# Mutations in a minibinder against a phosphatase-like domain

The target was the beta-lactamase hydrolase-like protein phosphatase-like domain-containing protein.

Target sequence: MSHQVSITGQITPDQVPMIAENGFKTIINNRPDGEEPNQPTSAEIAAAAEKAGLAYKEVSFAGSELNQTHVEEFADFFNQAAQPILIFCRTGSRSTGIYEAAKRMDLLDD

Starting minibinder sequence: SPKDRSYLFPGFFKRDGENRMATFVLKGGKLRKVEEKPFLGEVDESKPDDNFVAVDAPGLDLKAVRKEIEEIIKKNQ

All structures and effects on binding described here were computed, and none has been checked by experiment.

## The contacts with target residues Gly92 to Arg104, and the binder's helix

Phe39Val, in a binder loop, was predicted to be very harmful relative to the starting design. Phe39 had rested against the target's Gly92 and Ser93, and with valine there the binder could no longer be placed on the target with confidence. Such small residues leave backbone exposed for a flat ring to cover, and valine was probably too short to do the same.

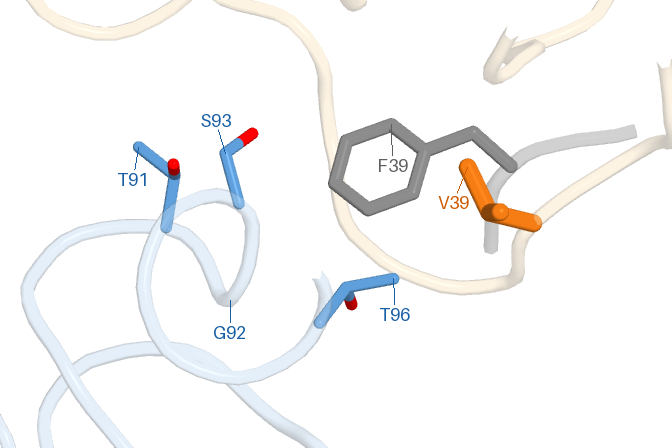
Phe39Val near target Thr91, Gly92, Ser93 and Thr96, with the old side chain in gray, the new one in orange and target residues in blue. In every panel, a dashed line is a polar contact in that particular model; the discussion ignores those that don't recur across predictions.

In the binder's second strand, Thr23Gln was predicted to be harmful. Threonine had lain against the target's Arg104, whereas glutamine only grazed its Glu100. Binder Leu8 also lost touch with target Ala101, although binder Phe39 reached target Thr96. The longer, more flexible side chain apparently fitted less well, and the starting design remained the current lead.

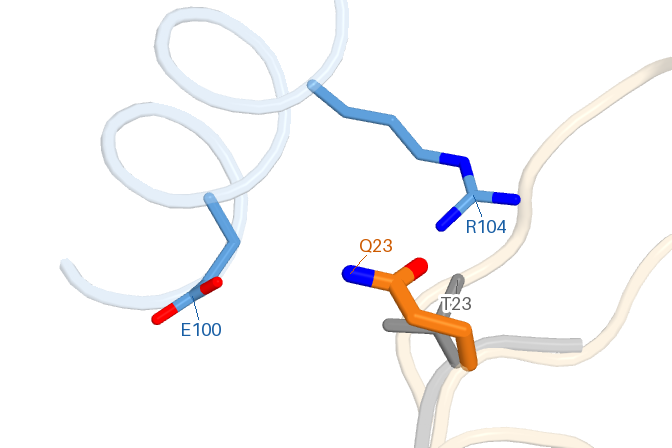
Thr23Gln beside the target's Glu100 and Arg104.

Val65Ile, in the binder's helix, was predicted to be helpful, and this mutant became the current lead. Neither residue made a consistent contact with the target, so the interface did not explain the gain. The extra carbon may have improved packing within the binder.

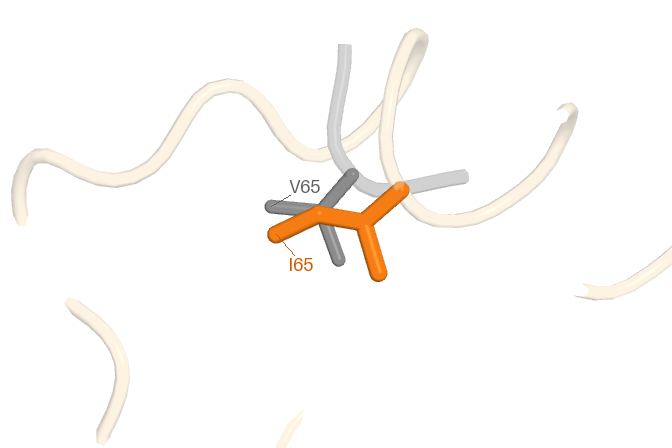
Val65Ile, with no target residue near enough to be shown.

The prediction for Glu35Leu, in the binder's third strand, was that it would be very harmful. Glu35 had formed a salt bridge with target Arg104 while sitting near the like charge of target Glu100. Leucine made no lasting contact, and binder Thr23 lost its hold on Arg104 as well. The salt bridge seemed to be worth much more than relief from the repulsion, perhaps because it also held the arginine in place.

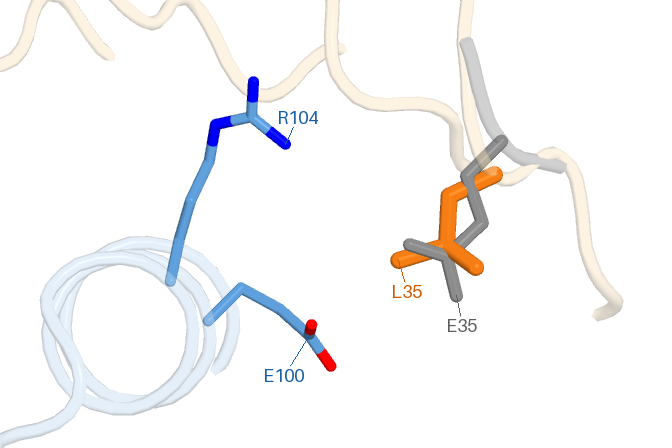
Glu35Leu with target residues Glu100 and Arg104.

## The binder loops facing target Gln68 and Arg90

Asp56Asn, just beyond the binder's fourth strand, was predicted to be helpful and joined Val65Ile in the current lead. Both residues made a backbone-to-backbone hydrogen bond with target Leu66 and lay against target Asn67 and Gln68. Asparagine added hydrogen bonds to the backbone and side chain of Gln68. Its amide can donate hydrogen bonds, which a charged aspartate of nearly the same shape cannot, and this probably accounted for the gain.

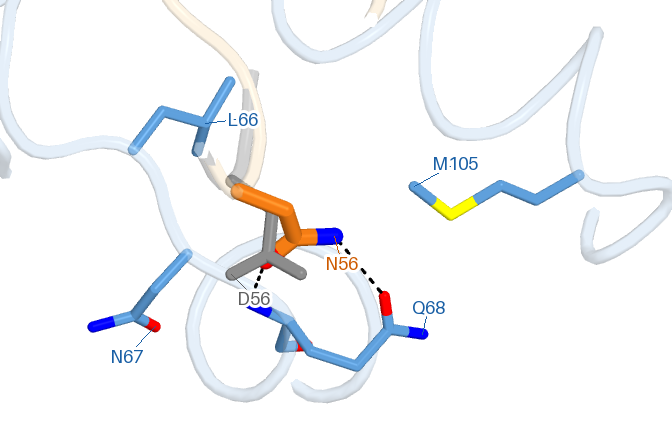
Asp56Asn among the target's Leu66, Asn67, Gln68 and Met105.

The loop mutation Lys47Arg was predicted to be harmless but no improvement, so it was not kept. Arginine preserved the salt bridge with target Glu36 and stayed near the positive charge of target Arg90, which it now also touched. Either basic side chain appeared able to serve here.

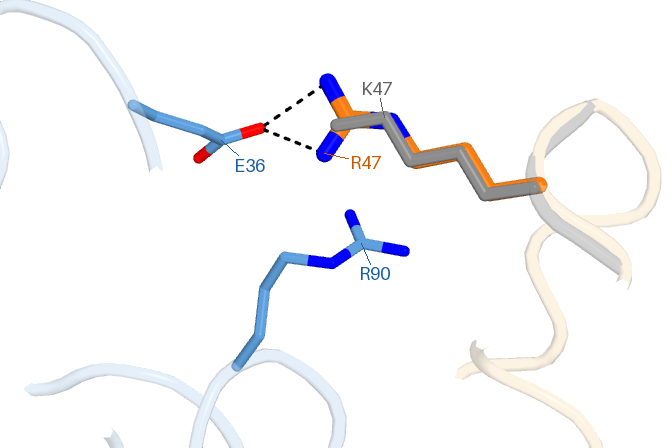
Lys47Arg near the target's Glu36 and Arg90.

## The binder's fourth strand

Val53Glu was predicted to be severely harmful. The binder's valine had nestled against the target's Leu66 and Arg94, and the mutant gave no reliable bound arrangement. A nearby arginine can make an acid look attractive, but its side chain also has a nonpolar stem. Glutamate probably brought a charge into a spot better suited to hydrocarbon.

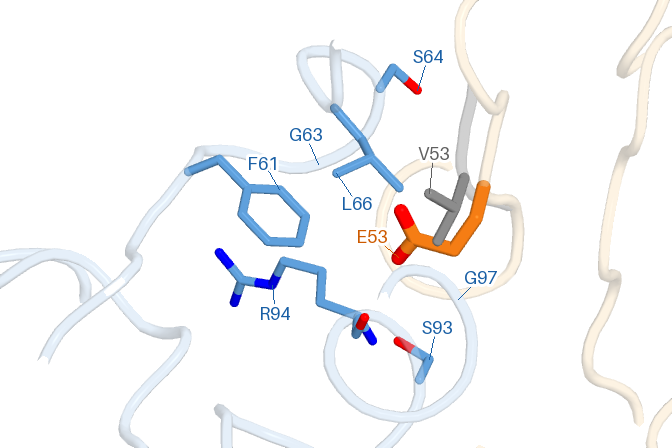
Val53Glu amid target residues including Phe61, Leu66 and Arg94.

For Val53Asp, too, the predicted effect was very harmful. Valine's contacts with target Leu66 and Arg94 again gave way to an uncertain placement of the binder. With acids of both lengths faring so badly, the cost of burying a charge was a likelier cause than reach. The current lead kept Val53.

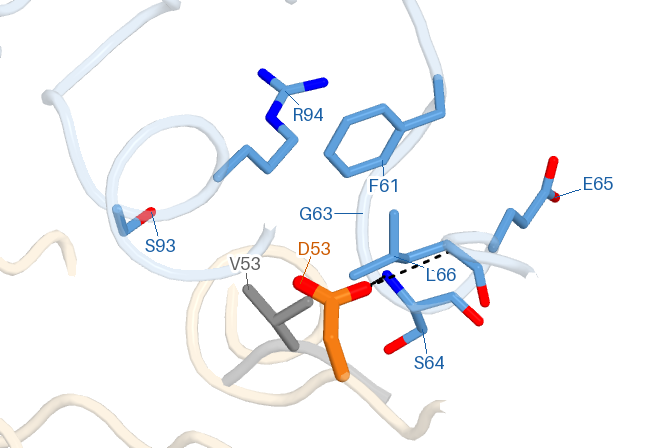
Val53Asp with nearby target residues, among them Phe61, Glu65, Leu66 and Arg94.

One position along, Ala54Pro was predicted to be harmful. Alanine had hydrogen-bonded through its backbone to that of target Gly63 and touched target Ser64, while proline merely brushed these residues and Leu66. Binder Asn56 also lost its hydrogen bonds to target Gln68, and binder Leu62 parted from Ser64. Proline lacks an amide hydrogen and restricts the backbone, so it probably disturbed the pairing of this strand with the target loop.

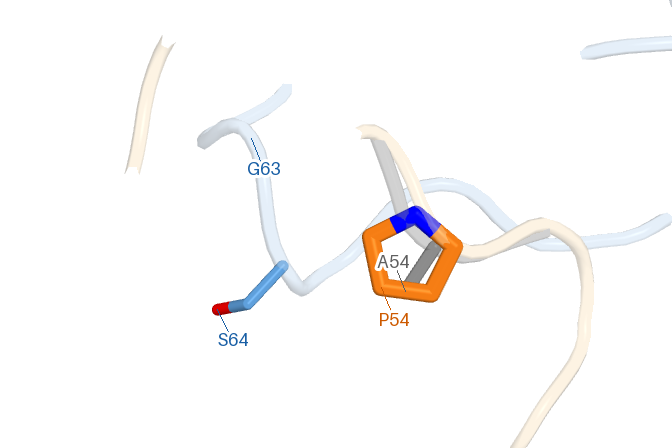
Ala54Pro next to the target's Gly63 and Ser64.

## The binder's first strand and the target helix

Pro10Phe was predicted to be helpful and was carried into the current lead. Proline had touched only target Gly97, whereas phenylalanine reached target Glu100 as well. Glycine leaves a hollow on a helix surface that a ring can plausibly fill, and removing proline may also have steadied the strand. Elsewhere, binder Met21 lost contact with Glu100, binder Lys47 settled against target Arg90, and binder Asp50 regained a salt bridge to target Arg94 seen in the starting design.

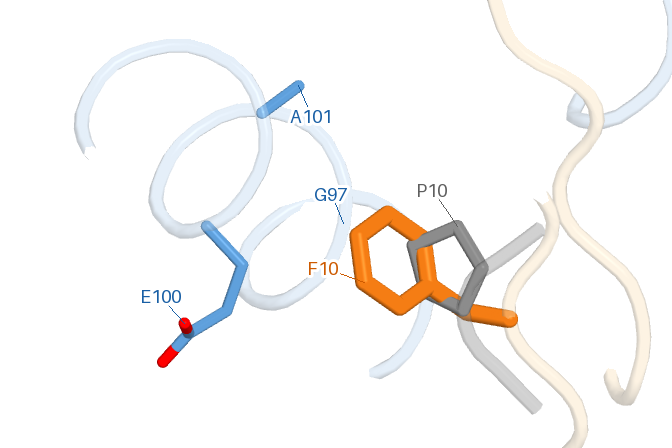
Pro10Phe alongside the target's Gly97, Glu100 and Ala101.

A strongly harmful effect was predicted for Phe12Gly. The binder's ring had covered target Ser93 and Thr96, and glycine, having no side chain, kept no stable contact. Binder Met21 now touched Ser93, but binder Glu42 no longer leaned on target Thr91. The mutation likely left a gap at the interface and may have loosened the strand too.

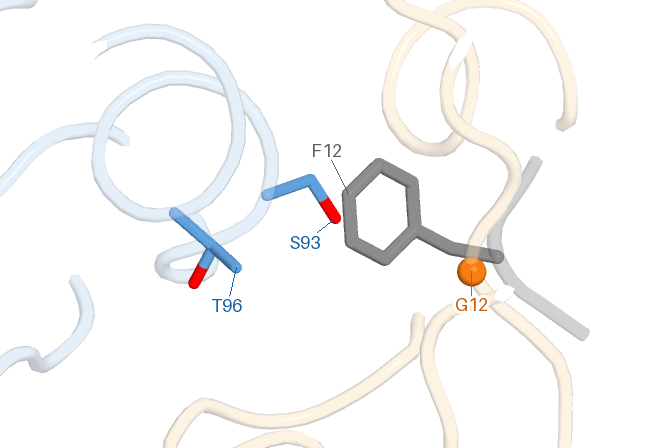
Phe12Gly opposite the target's Ser93 and Thr96.

## The loop after the binder's fourth strand

Asn56His was predicted to be harmful. Histidine retained the backbone hydrogen bond with target Leu66 and the contacts with target Asn67 and Gln68, but lost the hydrogen bonds to Gln68. Although histidine can be a donor, its ring presumably lacked the necessary geometry. Its contacts matched those of the original aspartate, supporting the idea that asparagine's advantage lay in those bonds.

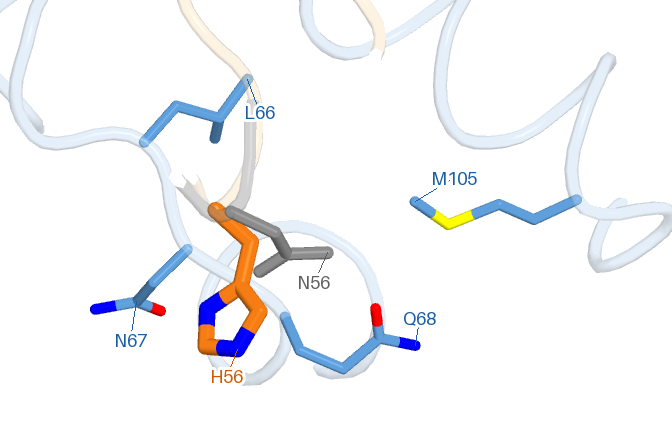
Asn56His with the target's Leu66, Asn67, Gln68 and Met105.

Pro58Asp came out as harmless in the prediction, with no real gain, and the current lead was unchanged. Neither proline nor aspartate engaged the target consistently, which may be why this binder position tolerated such different chemistry.

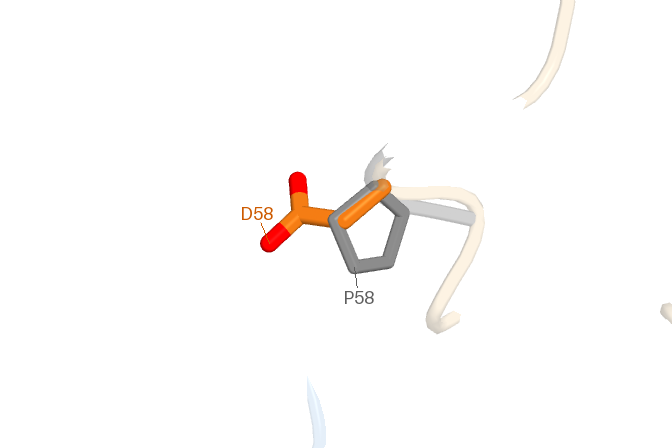
Pro58Asp, with no target residue within drawing distance.

## The binder's second strand and target Arg104

Thr23Val was predicted to be harmless, leaving the design about level, and was not adopted. Valine lay against target Arg104 as threonine had, and binder Glu35 was no longer close to target Glu100. Valine has threonine's branched shape without its hydroxyl. Taken with the glutamine mutant, this suggested that compact shape mattered more here than polarity.

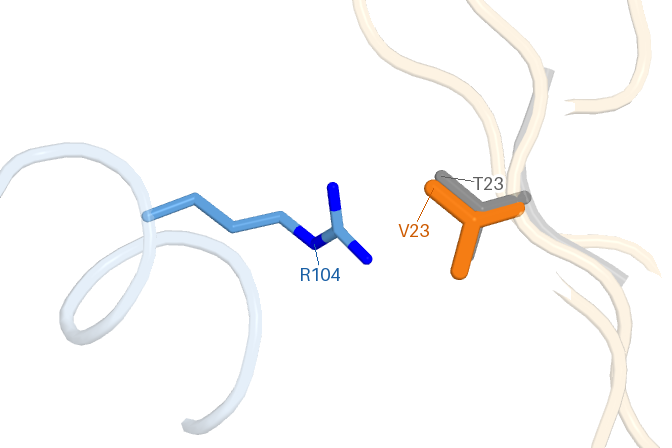
Thr23Val beside the target's Arg104.

## Along target residues Gly63 to Gln68

Ala54Gln was predicted to be very harmful. Glutamine touched target Ser64 and hydrogen-bonded to its backbone, but alanine's backbone bond with target Gly63 was gone. The losses ran along the binder: Val53 left target Leu66, Val55 left target Ala101, and Asn56 lost its bond to the backbone of target Gln68. Accommodating the larger side chain probably displaced the strand. As with proline, a poorer prediction accompanied the loss of the Gly63 pairing.

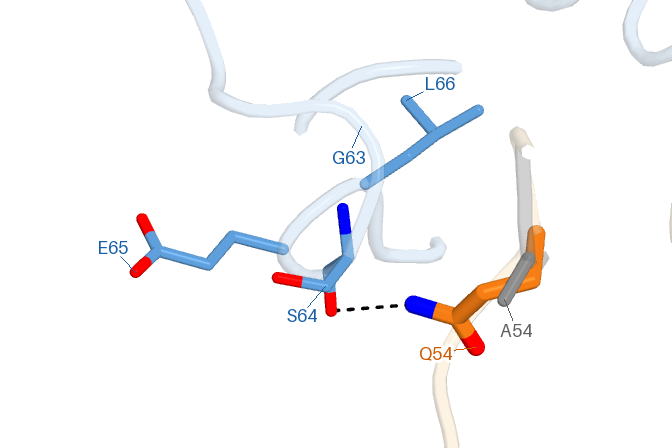
Ala54Gln along the target's Gly63, Ser64, Glu65 and Leu66.

With Asn56Pro, the predicted effect was harmful. Proline touched target Leu66, Asn67, Gln68 and Val71 but made none of asparagine's hydrogen bonds. Binder Phe39, Val53 and Val55 gained contacts with target Thr96, Gly97 and Met105, respectively, while binder Leu8, Thr23 and Glu35 drew away from target Ala101, Arg104 and Glu100. The rearranged packing apparently could not replace the bonds to Leu66 and Gln68.

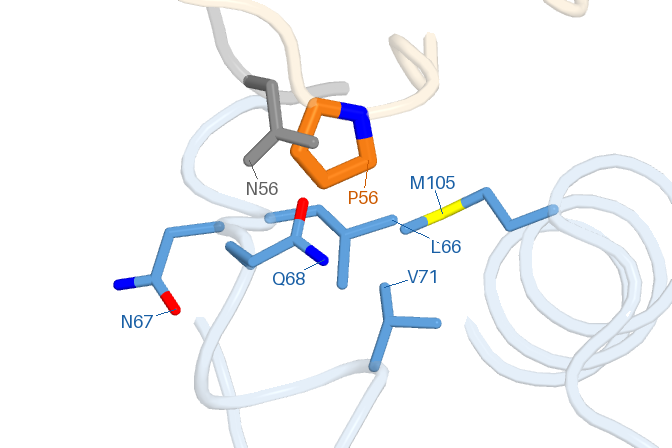
Asn56Pro near the target's Leu66, Asn67, Gln68, Val71 and Met105.

Val55Tyr, in the binder's fourth strand, was predicted to be harmless without being useful, and was not retained. In the current lead, valine touched only target Ala101; tyrosine also reached target Leu66, Asn67, Gln68, Val71 and Met105. However, binder Asn56 lost its contact with Asn67 and its hydrogen bonds to Gln68, and binder Lys37 came near the like charge of target Lys103. The broader packing and these costs seem to have cancelled out.

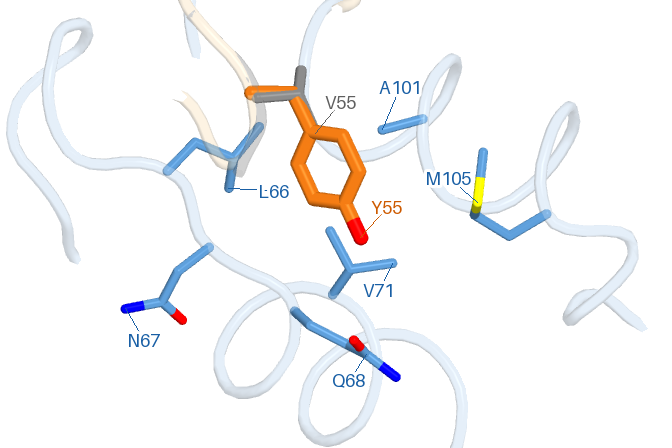
Val55Tyr among the target's Leu66, Asn67, Gln68, Val71, Ala101 and Met105.

## The interface as a whole

The best design overall was Pro10Phe/Asp56Asn/Val65Ile, a combination predicted to be very helpful compared with the starting design.

Final sequence: SPKDRSYLFFGFFKRDGENRMATFVLKGGKLRKVEEKPFLGEVDESKPDDNFVAVNAPGLDLKAIRKEIEEIIKKNQ

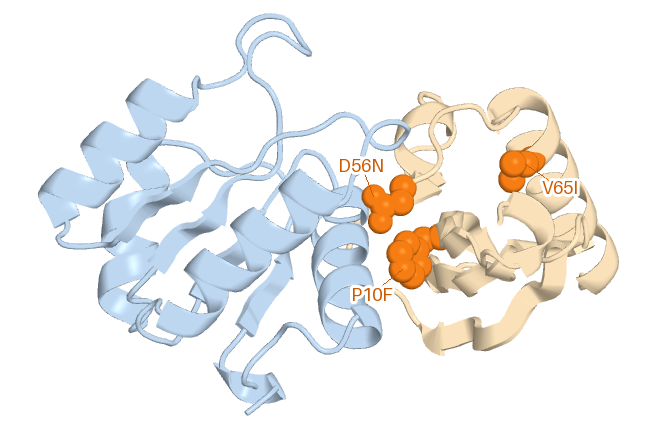
The final complex, with the target in pale blue, the binder in pale orange and the side chains changed by Pro10Phe/Asp56Asn/Val65Ile as orange spheres.

The predictions favored a binder that laid aromatic rings over the target's small residues from Gly92 to Gly97, using Phe10, Phe12 and Phe39. Beside target Arg104, they favored an acid at binder position 35 and a compact, branched threonine or valine at 23. Lysine and arginine served equally at binder position 47, opposite target Glu36. Binder Asp44 and Asp50 paired with target Arg90, and Asp50 with Arg94 too, though neither was tested by mutation.

Along target Gly63 to Gln68, the predictions favored preserved backbone pairing, with a nonpolar valine at binder position 53, a small alanine at 54 and an asparagine at 56 to hydrogen-bond with Gln68. Position 55 accepted valine or tyrosine, and isoleucine was preferred at 65, away from the target. The changes to avoid, by these predictions, were shrinking Phe12 or Phe39, removing the Glu35 salt bridge, putting an acid at 53 or glutamine at 23, and giving up the hydrogen bonds at 54 or 56 for proline or a bulkier side chain.